The target is a protein from the Patescibacteria group that contains a Phage-Barnase-EndoU-ColicinE5/D-RelE like nuclease 3 domain, and the sequence shown may be just one domain.

Target sequence: MQDISNYQIIRKNAYNFYRKIGRIRCPALNNEFVHFNAEGFNHLIYKRKRSERNKNDQIMKFKLLPKAKHIIEISTTYQEYDESLTEIDRKKFKKKVRETVIVNYWGFIAIIKNYRVKVIIRQIGNGQKHFWSVMPAWAISQYRDIKLISKAKGDLIED

The site centres on a target strand running through I109, A110 and I111, beside a helix bearing K67, H70, I71 and I74. A 76-residue minibinder is modelled with its first strand paired to that target strand.

Starting design: MSEEEKVKKLIEKYLDIFLEEAKKFKEKKGYGTLGVIETDDGDIIGAYFRLDKKGNVYLVFRFRDKSKKPYILKLL

Every structure here, and the effect of every substitution, is computed by a predictive model rather than measured.

Problem. Binder loop residue G32 grazes target Q79 and A152. What does G32D do?

Solution. Predicted binding is far weaker, and the model cannot place the binder reliably. The loop may need glycine's flexibility, or may tolerate a charge poorly. The starting design remains the running best.

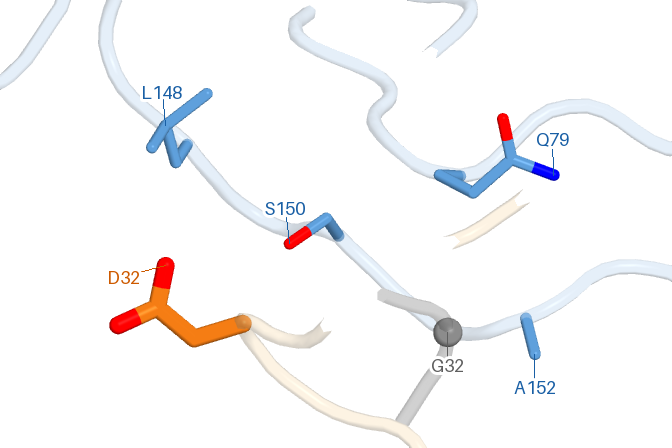
G32D on the earlier pose near target Q79 and A152, with the old side chain gray, the new orange and target residues blue. Each close-up shows one of several predicted models, with close polar atoms joined by dashes; the text counts only contacts that most of the models share.

Problem. I45, in the binder's second strand, only brushes target I74. How does I45T fare?

Solution. It is dropped, with much weaker predicted binding and no dependable pose. So slight a contact explains little; perhaps isoleucine supports the binder's own fold.

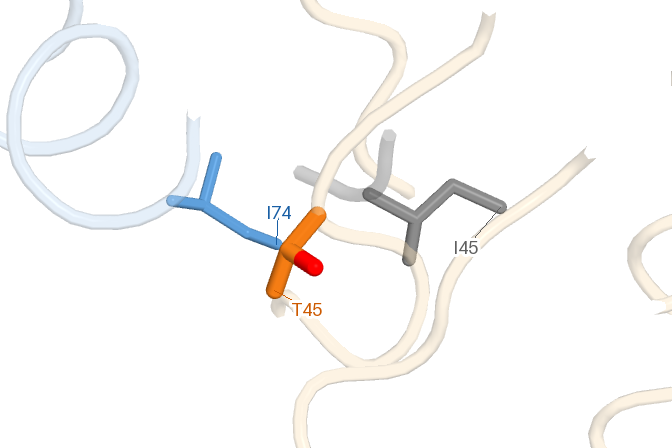
I45T on the earlier pose, beside target I74.

Problem. Binder E21 and E38 form salt bridges with target R116 and K67 respectively, and binder R50 touches target D159. What follows from E21Y, E38Q and R50I together?

Solution. Predicted binding becomes far weaker and the placement uncertain, so the variant is discarded. Losing complementary charges is a plausible cause, but no single substitution can be blamed.

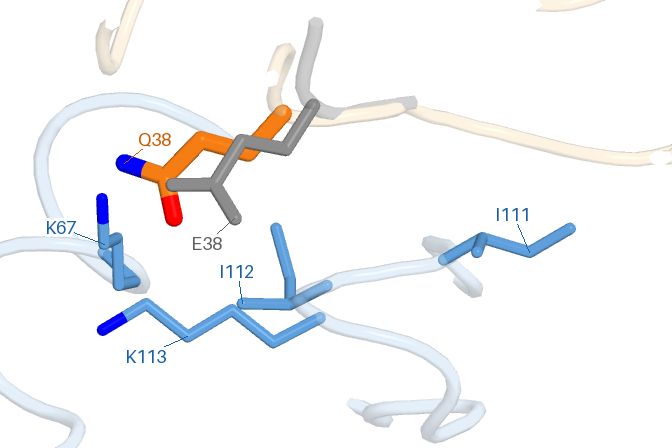
E38Q on the earlier pose, near target K67 and K113.

Problem. V36, in the binder's first strand, rests against target I71, I74, S75 and A110, with backbone hydrogen bonds to I109 and I111. What about V36A?

Solution. Predicted binding is far stronger, and this becomes the running best. A36 keeps only the backbone bond to target I111. Binder Y14 trades its hydrogen bond to target N114 for one to the K113 backbone and reaches I140, while binder K24 meets target Y143. A smaller side chain probably lets the whole binder settle more comfortably.

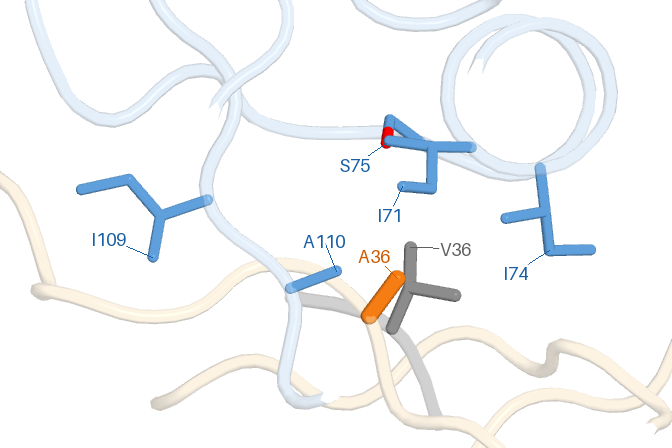
V36A among target I71, I74, S75 and A110.

Problem. Binder A36 bonds to target I111 through its backbone. What happens with A36Y?

Solution. The model gives much weaker predicted binding and no trustworthy pose. A ring probably cannot fit where even valine seems crowded, and alanine stays.

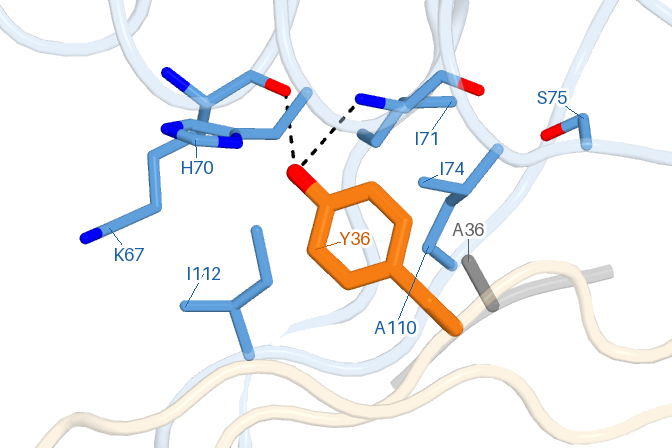
A36Y near target I71, I74 and A110.

Problem. In the binder's second strand, I44 contacts target K67, H70, I71 and I112, I45 skims I74, and Y48 skims T76 and T77. How do I44L, I45H and Y48R fare together?

Solution. Predicted binding is far weaker, with no reliable placement, and none is kept. Changing so much of one strand may disturb the sheet, though the individual effects cannot be separated.

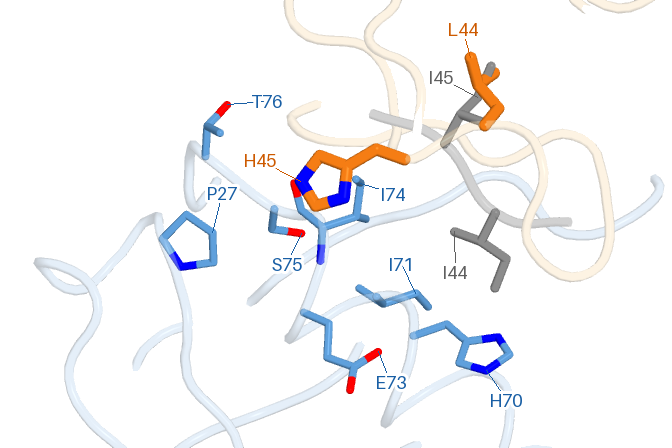
I44L and I45H on the earlier pose, near target H70, I71 and I74.

Problem. Binder I44 lies against target K67, H70, I71 and I112. What does I44T do alone?

Solution. It makes predicted binding much weaker and is set aside. T44 retains only target H70 and I71, and the binder's first helix loses target I140 and Y143. A hydroxyl probably suits this largely nonpolar patch poorly.

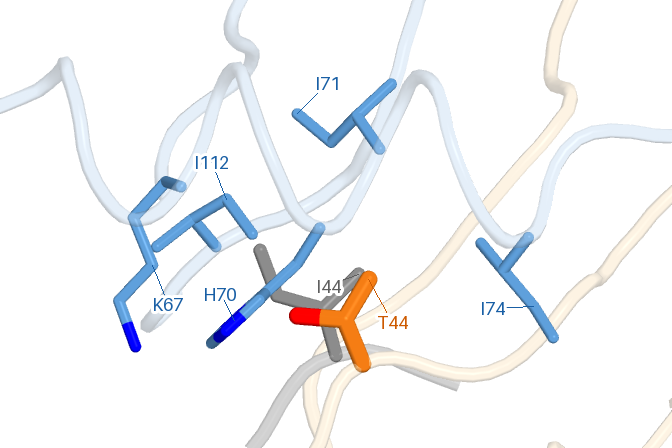
I44T beside target H70, I71 and I112.

Problem. Binder E38 now forms salt bridges with target K67 and K113, and hydrogen-bonds to the I111 and K113 backbones. What comes of E38M?

Solution. Far weaker predicted binding rules it out. M38 touches both lysines and keeps the I111 bond, but loses the salt bridges and the K113 hydrogen bond. Nonpolar contact apparently cannot replace charge pairing here.

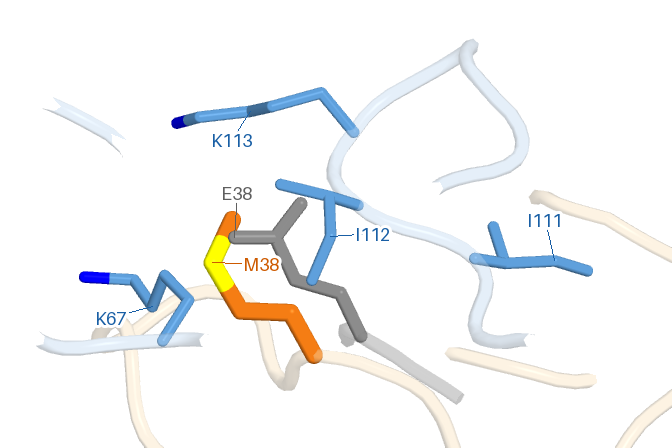
E38M near target K67, I112 and K113.

Problem. Glutamine resembles binder E38 in shape but lacks the charge that pairs with target K67 and K113. How does E38Q fare alone?

Solution. Predicted binding is again far weaker, so glutamate stays. Q38 preserves the hydrogen bonds to target I111 and K113, but the salt bridges vanish, as do binder contacts with target I140 and Y143. This points to the negative charge itself.

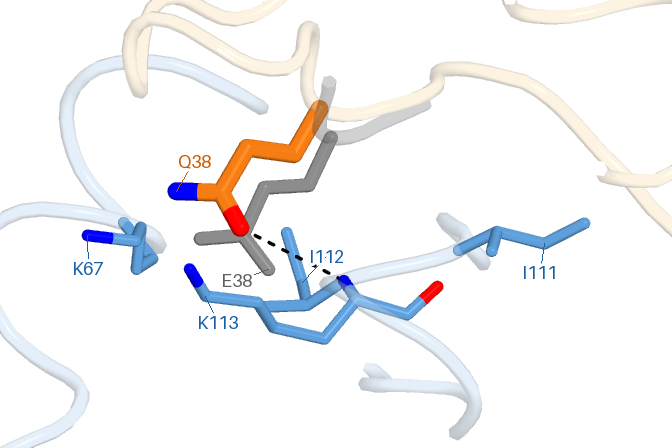
E38Q near target K67, I111 and K113.

Problem. Binder I17, in the first helix, touches target I140, A36 bonds to I111, and I45 grazes I74. What do I17V, A36I and I45P do together?

Solution. The variant is rejected, with much weaker predicted binding and an uncertain pose. Isoleucine may crowd position 36, and proline tends to disrupt strands, but neither effect is isolated.

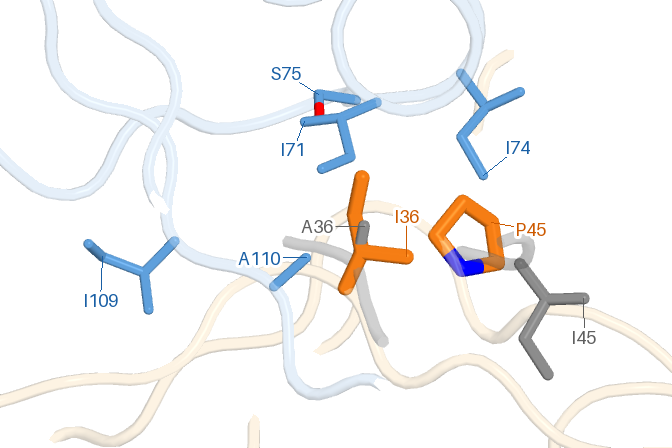
A36I and I45P near target I71, I74 and A110.

Problem. Binder I44 still contacts target K67, H70, I71 and I112. What about I44V?

Solution. Predicted binding is stronger, giving a new running best. V44 touches only target H70 and I71, and binder E38 loses its salt bridge to target K113. The contacts alone do not explain the gain. Threonine has a similar shape and the same partners, so the position seems to favor a side chain that is both compact and nonpolar.

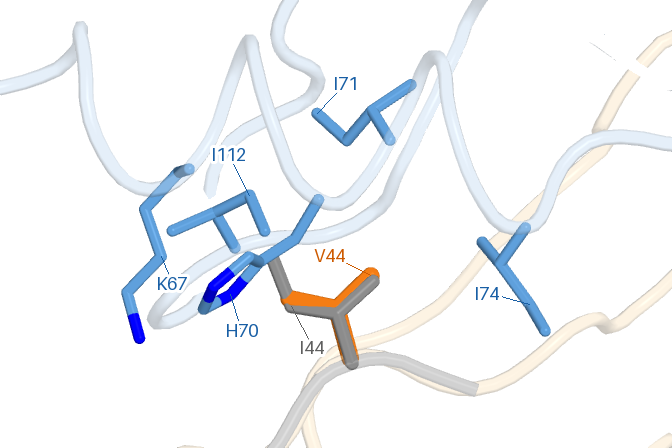
I44V beside target H70, I71 and I112.

Problem. Binder loop residue R64 lies against target H70, hydrogen-bonds to its backbone and forms a salt bridge with E73. What does R64Q do?

Solution. Predicted binding is weaker, and arginine is retained. Q64 touches target I74 instead, and binder R62 leaves target T76. Binder E38 regains its bridge to target K113, which apparently cannot offset losing arginine's charge and reach.

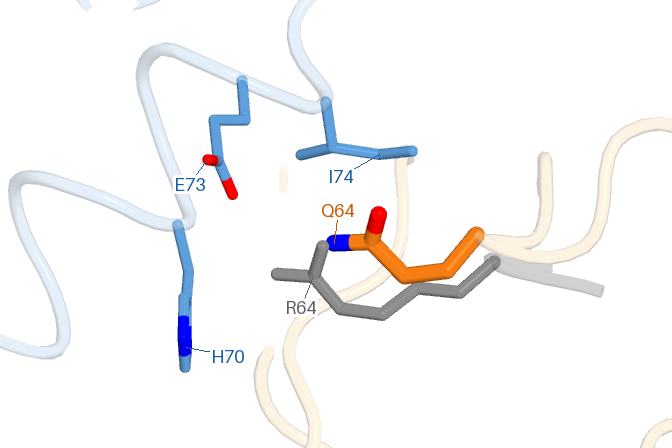
R64Q near target H70, E73 and I74.

Problem. Binder K13 brushes target N114, G32 brushes Q79, and Y48 rests on T77. What follows from K13E, G32I and Y48T?

Solution. Together they give weaker predicted binding and are not kept. E13 still brushes target N114 and I32 contacts T77, Q79 and A152, but T48 scarcely reaches T77. Losing the ring or the glycine might outweigh the added packing.

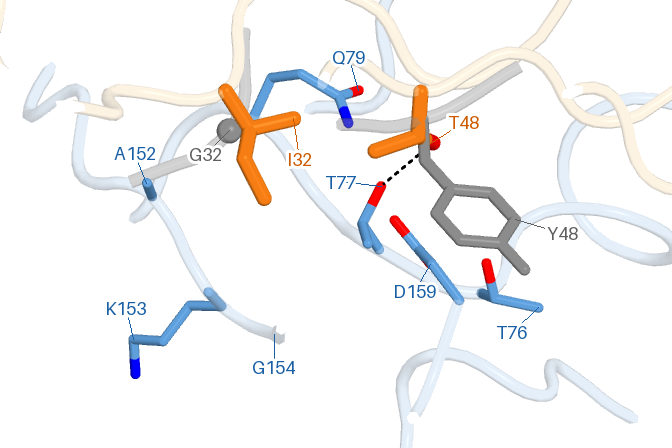
G32I and Y48T near target T77, Q79 and A152.

Problem. G35, just before the binder's first strand, makes a backbone hydrogen bond with target I109. How does G35S fare?

Solution. Predicted binding comes out weaker, so glycine remains. S35 keeps that bond and adds hydrogen bonds to target S75, Q79 and the I109 backbone. These contacts do not explain the decline.

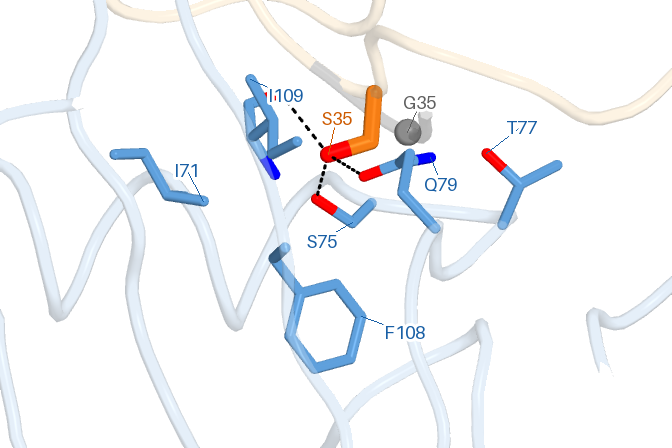
G35S among target S75, Q79 and I109.

Problem. I37, in the binder's first strand, sits against target I111. What happens with I37L?

Solution. It is discarded, as predicted binding is far weaker. L37 still touches target I111, but the pose shifts. Isoleucine branches next to the backbone, which favors strands and may hold this one in position.

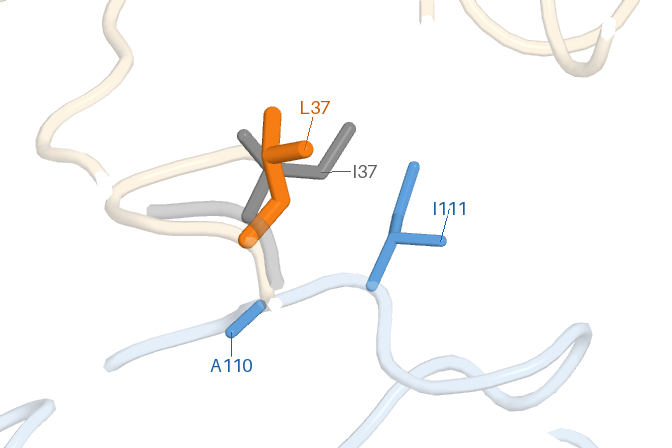
I37L beside target A110 and I111.

Problem. Binder E21 pairs with target R116, loop residue K29 has no steady target partner, and G35 bonds to target I109. What do E21D, K29G and G35S do together?

Solution. Predicted binding is stronger, and all are carried forward. D21 keeps the salt bridge, G29 has no steady contact, S35 makes the same bonds as when tried alone, and binder A36 gains target I71. Since G35S alone weakens predicted binding, the gain presumably depends on E21D, K29G or their interplay with it.

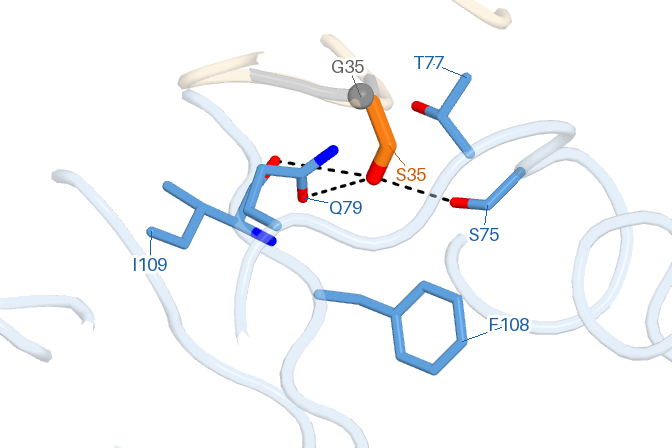
G35S near target S75, Q79 and I109.

The overall best carries E21D, K29G, G35S, V36A and I44V. Its interface is modelled confidently, and its predicted binding is far stronger than the starting design's.

Final design: MSEEEKVKKLIEKYLDIFLEDAKKFKEKGGYGTLSAIETDDGDVIGAYFRLDKKGNVYLVFRFRDKSKKPYILKLL

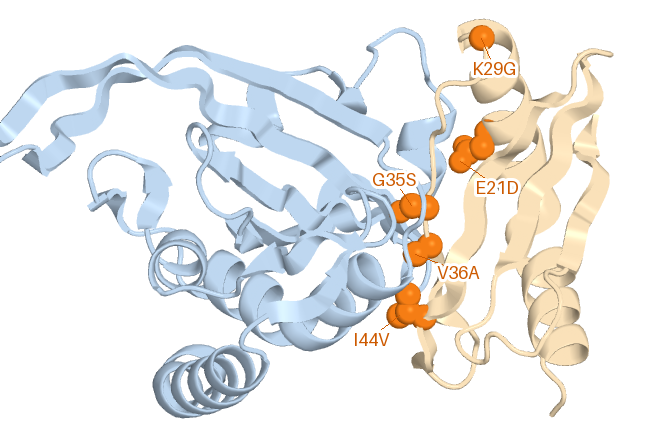
The final complex, with the target pale blue, the binder pale orange and side chains that differ from the start as orange spheres.

The predictions favor a binder whose residues 35 to 38 pair with the backbone of target I109 and I111. Binder position 36 needs a small side chain such as alanine, 37 does best with isoleucine against target I111, and 44 with compact, nonpolar valine against target H70 and I71. Charges flank this core: binder E38 pairs with target K67, and binder R64 with target E73. The final model also sets binder D21 against target R116 and binder Y14 and I17 against target I140, though these positions are never varied alone.

The predictions argue against bulk at binder position 36, a neutral residue at 38, leucine at 37, threonine at 44 or 45, aspartate at 32 and glutamine at 64. At this site they reward fit and matched charge more consistently than added contacts.